# Tuning a nanobody against CyaY

The target is the iron-sulfur cluster assembly protein CyaY from Psychromonas ingrahamii.

Target sequence: MNDSEFIQLADQLYQKIEEKIEESGADVDYDQNGSLLTLEFENHTKLIINRQQPLHQVWLATLENGHHYDYNNGKWIDDRSGDEFLTFLSAAIFKQSKETVDFTE

Starting nanobody, numbered sequentially rather than by an antibody scheme: QVQLQESGGGLVQAGGSLRLSCTTSGRDLRFYIISWFRQAPGEEREFVGAIMYVSDRPYYADSVKGRFTISRDNAKNTFYLQMNSLKTEDTAVYYCAAEELGILIYDPEEYKYWGQGTQVTVSS

This is the structural model for those sequences.
């Protein structure tokens, strides 16, 4: 994967997250500033998504842990656990906020 | 405000080991990255490694991978750089640095908070 491909895939990922949040009607505020996408909840906790272009990785920070994701076979996959990013993100949003956001198509 | 202080530098023979400490204070760092950089005389600051504060998964520069290990002790608000199999080219002032997530980890210009540095000298 080259840098241009990474940027395109990461942009698509961010766009999908934002679109699915809007579609869900969930009370989740999002703000993108450069490589950073912040999800903030009504209880004032947040999740931070950060792309690291030189590493070709997307990083996720929750209140409990940090995760690193590589793009494999059409999906973003945790480089230690093998968990799929959007599946984990949906669970993390619910755990912190009790809001449901479904990232399936 | 974040304050960082390095310690543990010194003189060591090539092939030896040394552990540096970076003590943090000042605010909640849960959405920060903590990084080590080094600067040899006459050179630019060079990325050594980084860890998200909440992560147990560090990232390393290729030049130190397999020889250096980053760890932390949250009870002491301290991050460590364990340096093994030291070489003369590892001689440098070592700095810890911190910044909120959202930056390029390799780029020292992205980091706002820096320690004063600790000298490591590796003799042949």
């Amino acid at each position: 994967m080259n840098d241009s491909e990474f940027i395109q895939l990461a942009d698509q990922l961010y766009q999908k997250i934002e679109e699915k949040i809007e579609e869900s009607g969930a009370d989740v505020d999002y703000d993108q500033n450069g490589s950073l996408l912040t999800l903030e909840f009504e209880n004032h906790t947040k999740l931070i998504i950060n792309r690291q272009q030189p590493l070709h990785q997307v990083w996720l920070a929750t209140l409990e842990n940090g995760h690193h994701y590589d793009y494999n076979n059409g999906k973003w996959i945790d480089d230690r656990s093998g968990d799929e990013f959007l599946t984990f993100l949906s669970a993390a949003i619910f755990k912190q906020s009790k809001e449901t956001v479904d990232f399936t198509e | 405000q974040v304050q960082l202080q390095e310690s543990g530098g010194g003189l060591v023979q090539a092939g030896g080991s040394l552990r540096l400490s970076c003590t943090t204070s000042g605010r909640d760092l849960r959405f920060y990255i903590i990084s080590w950089f080094r600067q040899a005389p006459g050179e630019e600051r060079e990325f050594v490694g980084a860890i998200m504060y909440v992560s147990d998964r560090p990232y390393y520069a290729d030049s130190v991978k397999g020889r250096f290990t980053i760890s932390r002790d949250n009870a002491k608000n301290t991050f460590y750089l364990q340096m093994n199999s030291l070489k003369t080219e590892d001689t440098a002032v070592y700095y810890c640095a911190a910044e909120e997530l959202g930056i390029l980890i390799y780029d020292p210009e992205e980091y706002k908070y820096w320690g004063q540095g600790t000298q490591v000298t590796v003799s042949s």

All structures and effects on binding described here are computed predictions, not laboratory measurements.

## The CDR2 loop and Ile105 of CDR3

Step 1 mutates binder Ser55 to Glu and Arg57 to Leu. The serine rests on target Gly66, while the arginine lies against target His68 and Arg80 and forms a salt bridge with Asp79. Predicted affinity decreases, so the starting design remains the incumbent, the best so far. The mutant has no reliable pose. Trading a positive charge for a negative one near an acidic residue may hurt, but neither mutation is tested alone.

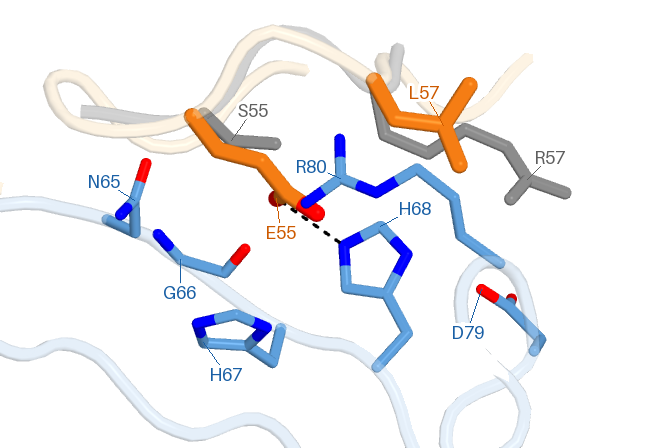
Ser55 to Glu and Arg57 to Leu near target Gly66, His68, Asp79 and Arg80, with old side chains gray, new ones orange and target residues blue. Throughout, dashed lines are the polar contacts of just the one model drawn; the text counts only contacts that most of the models share.

Step 2 changes Ile105 to Asp, where CDR3 touches target Trp59. The result is a poorer predicted binder that cannot be placed with confidence. A carboxylate is probably a poor substitute for hydrocarbon against an indole ring.

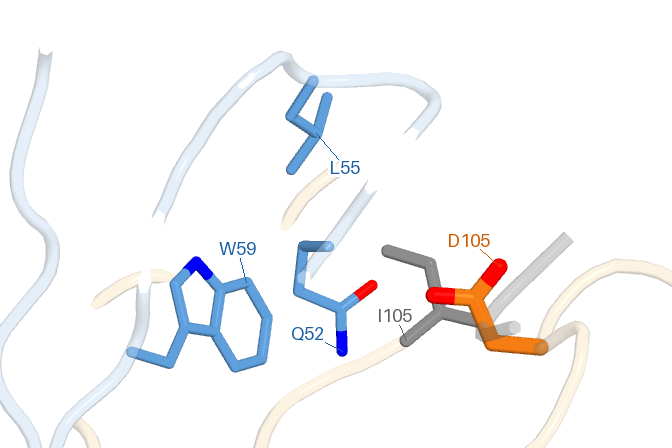
Ile105 to Asp beside target Gln52, Leu55 and Trp59.

In CDR2, Val54 leans on target Asn65, and step 3 mutates Val54 to Phe. The modelled interaction gets weaker. The ring may be too bulky, though there is no trustworthy pose to show it.

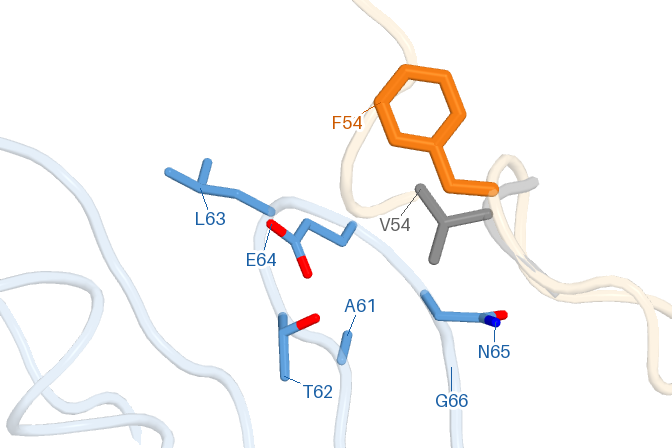
Val54 to Phe beside target residues Ala61 to Gly66.

## CDR3 along target Gln52 and Pro54

Step 4 changes Ile103 to Leu, at a residue whose backbone hydrogen-bonds to target Gln52. Predicted affinity is about the same, and the incumbent stays. The bond persists, as expected of a contact that does not use the side chain.

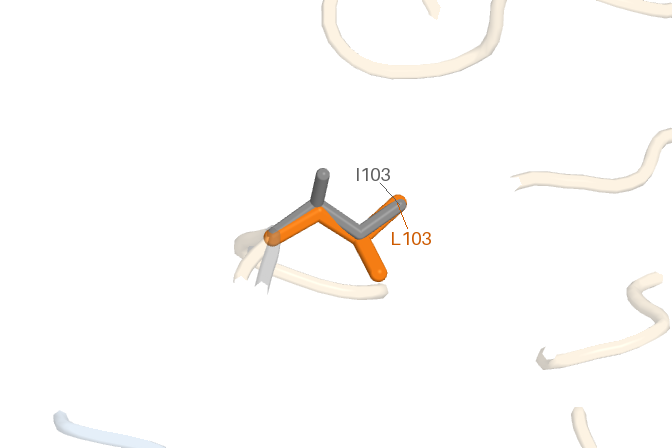
Ile103 to Leu, with no target residue close enough to draw.

Step 5 combines Leu104 to Asp with Tyr106 to Phe. The leucine only grazes target Gln52 and Pro54, and the tyrosine sits against that proline. This design is predicted to bind far more tightly and becomes the incumbent. Asp104 now rests on target Pro54, and Phe106 covers both Pro54 and Leu55. Binder Arg57 also gains a hydrogen bond to target His67 and a salt bridge to Asp78. Better coverage of the nonpolar patch plausibly helps, but this step cannot divide the credit.

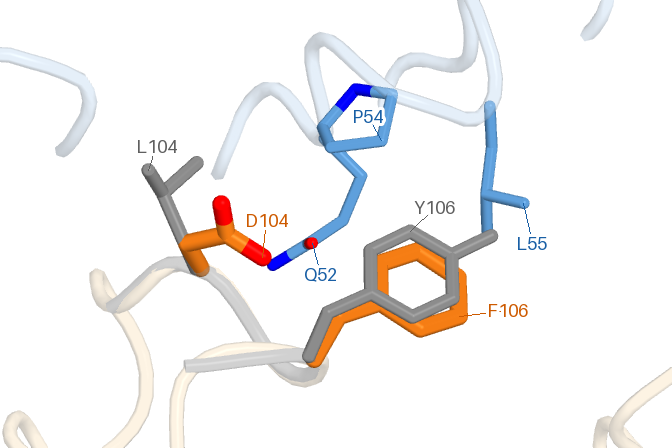
Leu104 to Asp and Tyr106 to Phe beside target Gln52, Pro54 and Leu55.

## CDR2 at target Asn65

Step 6 mutates Val54 to Tyr, at the contact with target Asn65. Predicted affinity decreases. The ring spreads over target Leu63, Glu64 and Asn65, but binder Arg57 loses its new bonds, suggesting that the bulk displaces the loop.

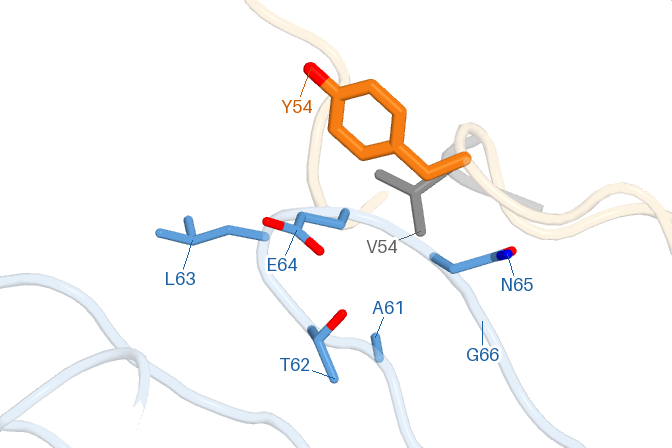
Val54 to Tyr beside target Leu63, Glu64 and Asn65.

Step 7 puts a similarly sized, polar side chain at the same contact, with Val54 to Thr. The modelled interaction gets weaker. Threonine hydrogen-bonds to the backbone of target Thr62 and touches Leu63, which binder Phe31 no longer reaches. The new bond may not repay the cost of stripping water from a hydroxyl.

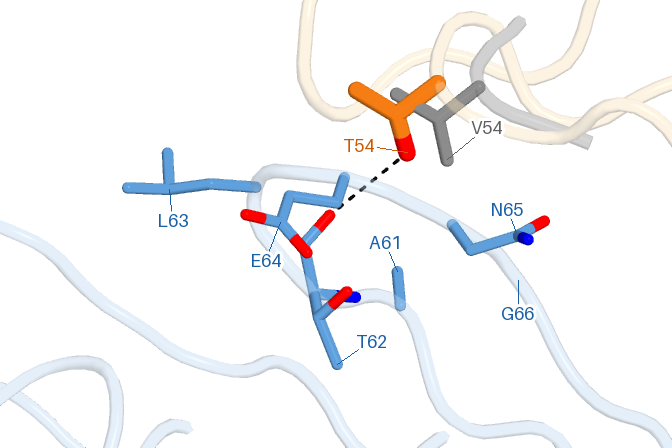
Val54 to Thr beside target Thr62, Leu63 and Asn65.

## Backbone and side-chain contacts in both loops

The backbone of binder Gly102 hydrogen-bonds to target Ser35 and Asn50. Step 8 changes Gly102 to Met, giving a poorer predicted binder. Methionine reaches target Leu36, Asn50 and Trp59, but the Ser35 bond disappears, and binder Phe31, Ile33 and Leu101 lose some packing. Glycine probably lets the loop lie closer.

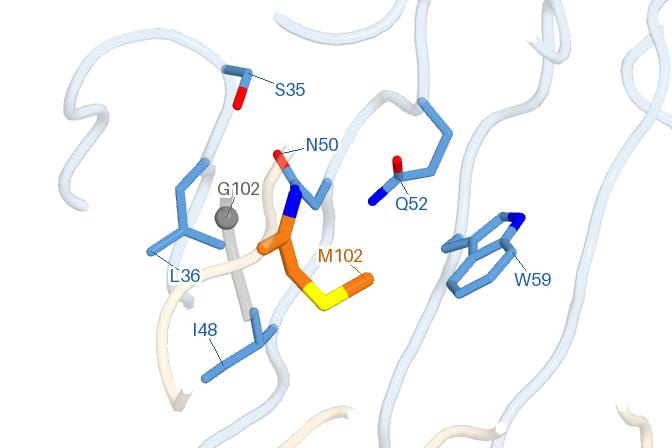
Gly102 to Met among target Ser35, Leu36, Asn50 and Trp59.

Step 9 reverts Asp104 to Leu, at the contact with target Pro54, while keeping Phe106. The design is predicted to bind more weakly. Leucine merely brushes target Arg51 through Pro54. This isolates position 104 and shows that Asp104 contributes to the incumbent's predicted affinity.

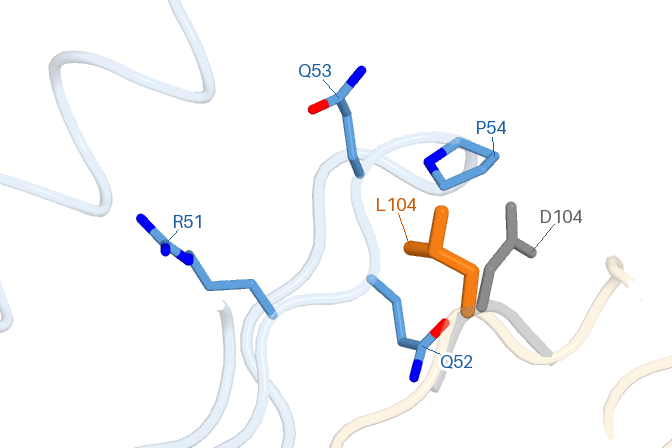
Asp104 to Leu beside target Arg51, Gln52, Gln53 and Pro54.

Step 10 applies Val54 to Phe to the current incumbent, where the valine still touches target Asn65. Predicted affinity decreases. The ring contacts target Leu63 through Asn65, while binder Phe31 loses Leu63 and binder Arg57 loses its bond to target His67. As with tyrosine, local gains seem to cost contacts elsewhere.

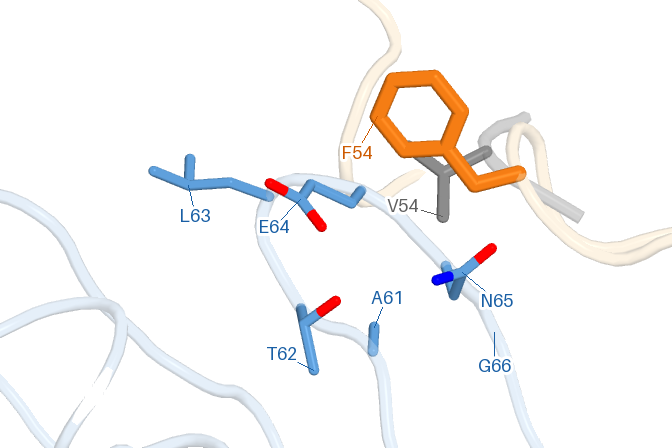
Val54 to Phe beside target Leu63, Glu64 and Asn65.

Step 11 pairs Val54 to Ser, at target Asn65, with Phe106 to Val, at target Pro54 and Leu55. The modelled interaction gets much weaker. Ser54 hydrogen-bonds to the backbone of target Gly66, but Val106 falls short of Leu55, and binder Arg57 loses its bonds to target His67 and Asp78. Either mutation could be responsible.

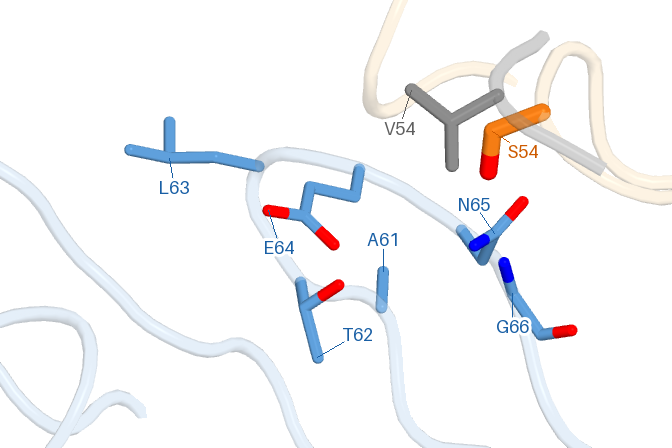
Val54 to Ser beside target Asn65 and Gly66.

Step 12 changes Asp104 to Ile, against target Pro54. Predicted affinity is essentially unchanged, and the aspartate stays. Isoleucine keeps the proline contact that leucine barely makes, so reaching it appears to matter more than charge.

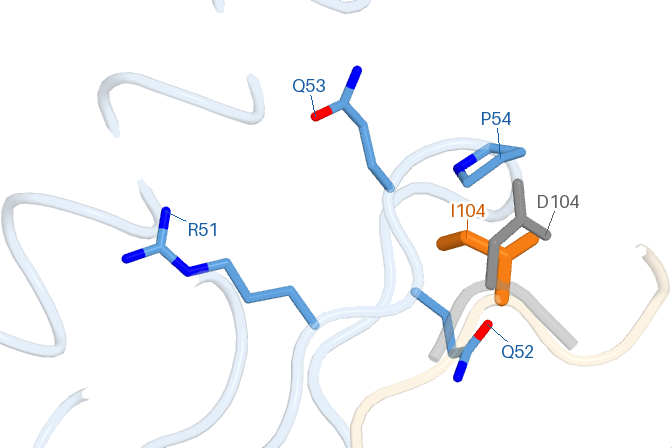
Asp104 to Ile beside target Gln52 and Pro54.

Step 13 mutates Ser55 to Tyr, where CDR2 meets target Gly66. This is a far poorer predicted binder. Tyrosine lies on target Asn65 and Gly66 and bonds to the latter's backbone, but binder Val54 and Met52 lose their contacts with those residues. The ring probably crowds out its neighbours.

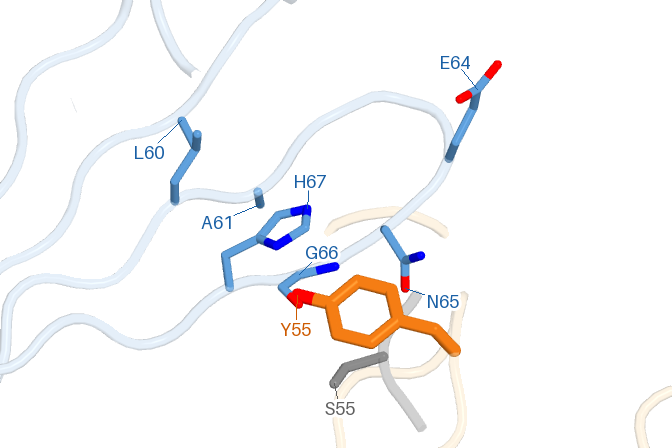
Ser55 to Tyr beside target Asn65, Gly66 and His67.

## Around target Pro54 and Leu55

Step 14 changes Phe106 to Leu, replacing the ring that covers target Pro54 and Leu55. Predicted affinity increases slightly, making this the incumbent. Leucine keeps both contacts, while binder Ile105 gains target Leu55, binder Tyr59 gains target Trp59, and binder Met52 gains target Ala61. The smaller side chain may let the surfaces settle closer.

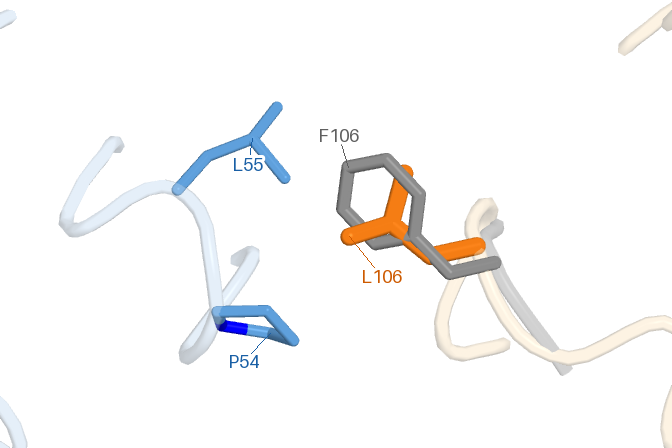
Phe106 to Leu beside target Pro54 and Leu55.

Step 15 combines Gly102 to His with Ile105 to Gln. The glycine bonds to target Ser35 and Asn50, and the isoleucine contacts target Gln52, Leu55 and Trp59. The design is predicted to bind far more weakly, and no dependable pose emerges. Bulk at 102 and polarity at 105 are both plausible causes, in line with steps 8 and 2.

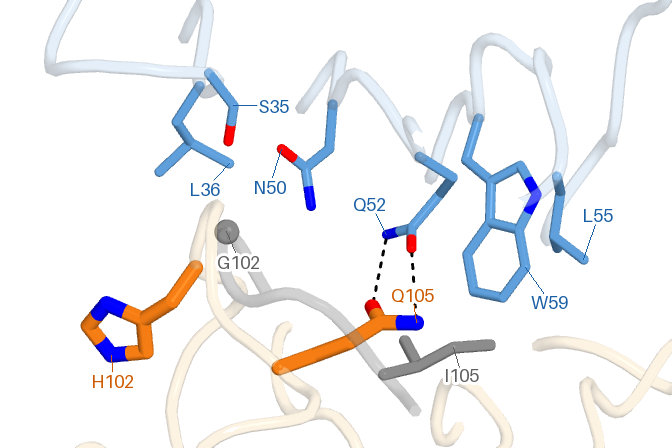
Gly102 to His and Ile105 to Gln among target Ser35, Asn50, Leu55 and Trp59.

Step 16 makes Ser55 to Gly, at target Gly66, and Asp104 to Asn, at target Pro54. The modelled interaction holds roughly steady, so neither is kept. Gly55 only skims the target, while Asn104 stays on the proline, again suggesting that the charge is dispensable.

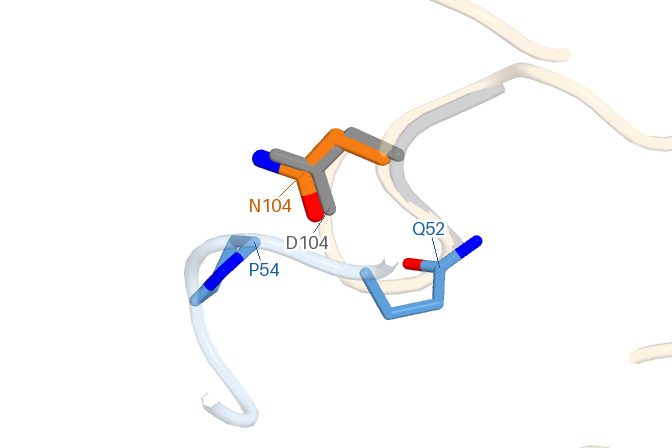
Asp104 to Asn beside target Gln52 and Pro54.

## Around target Trp59

Step 17 mutates binder Tyr59 to Ile, a CDR2 position lying against target Leu55 and Trp59. The modelled interaction gets stronger, and this design becomes the incumbent. Isoleucine keeps both partners, binder Leu101 shifts from target Ile48 to Trp59, and binder Leu106 loses target Leu55. A compact nonpolar residue may fit better, though the contacts do not clearly explain the gain.

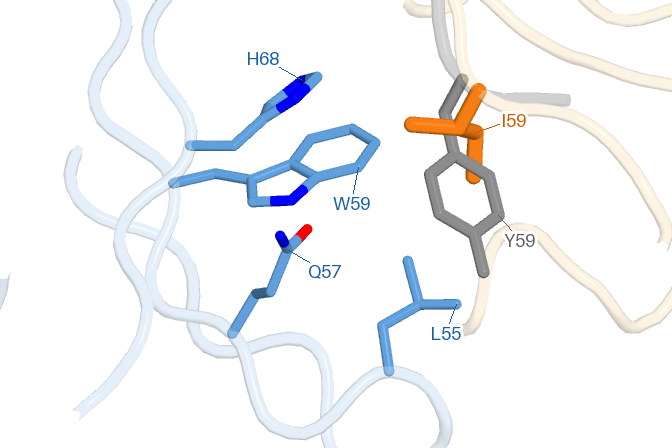
Tyr59 to Ile beside target Leu55, Gln57, Trp59 and His68.

Step 18 changes Leu101 to Ile, at that new contact with target Trp59. Predicted affinity barely moves, and leucine stays. Isoleucine touches target Ile48 and Asn50 instead, while binder Gly102 loses its bond to Asn50. Gains and losses may cancel.

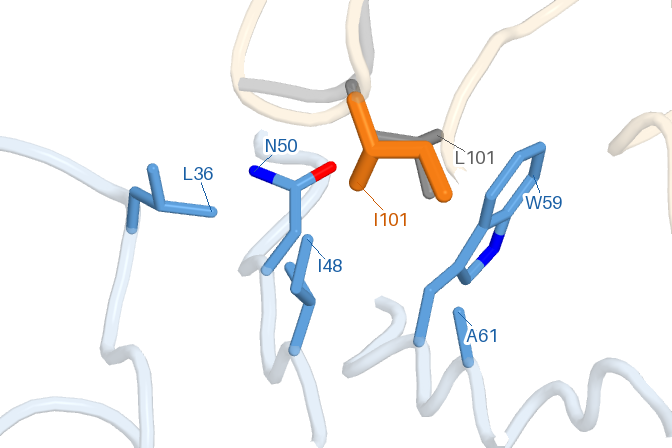
Leu101 to Ile among target Ile48, Asn50 and Trp59.

Binder Met52 spans target Trp59, Gly66 and His67, and step 19 mutates Met52 to Asn. Predicted affinity decreases sharply. Asparagine retains only the tryptophan contact, and binder Asp56 loses its backbone bond to target Arg80. The new side chain is probably too short and polar to fill the space.

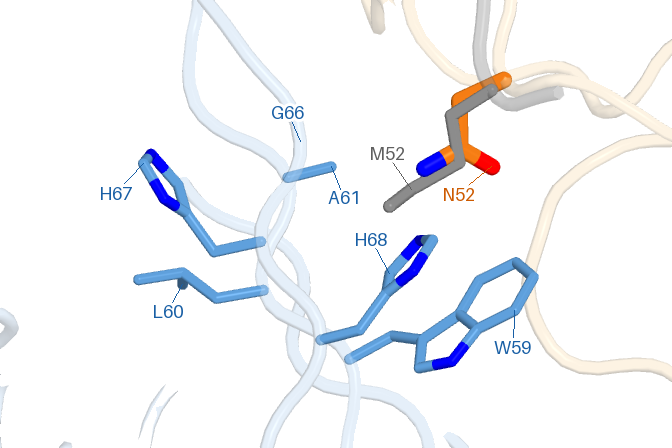
Met52 to Asn beside target Trp59, Gly66 and His67.

## The whole interface

The best design comes from step 17 and is predicted to bind far more tightly than the start. Its net mutations are Tyr59 to Ile, Leu104 to Asp and Tyr106 to Leu.

Final sequence: QVQLQESGGGLVQAGGSLRLSCTTSGRDLRFYIISWFRQAPGEEREFVGAIMYVSDRPIYADSVKGRFTISRDNAKNTFYLQMNSLKTEDTAVYYCAAEELGIDILDPEEYKYWGQGTQVTVSS

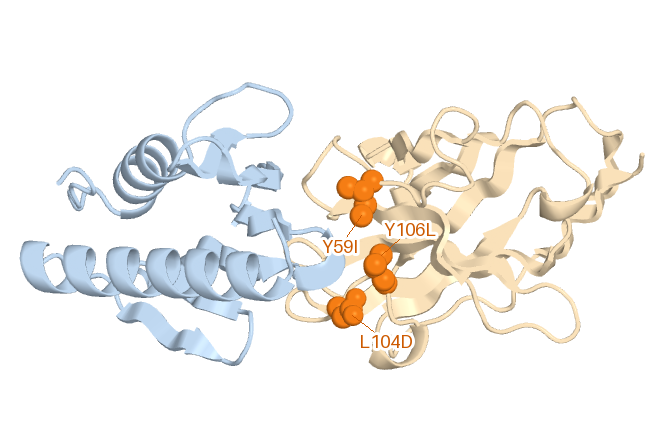
The final complex, with the target pale blue, the binder pale orange and side chains that differ from the start as orange spheres.

The predictions favor nonpolar side chains around target Trp59: a long methionine at binder position 52, isoleucine at 59 and 105, and leucine or isoleucine at 101. At target Pro54 they favor leucine at 106, narrowly over phenylalanine, and a residue at 104 that reaches the proline, as Asp, Asn and Ile do.

They also favor keeping binder Gly102 for its close backbone bonds, a compact nonpolar valine at 54, and a small residue at 55. Binder Phe31, lying across target Ile48 and Leu63, and the salt bridges from binder Asp56 and Arg57 to target Arg80 and Asp78 also support the modelled interface, although none of these residues is mutated alone.

The changes to avoid are bulk at 54, 55 and 102, and polar replacements at 52, 54 and 105. On this surface, a side chain that gains contacts while its neighbours lose theirs often makes a poorer predicted binder.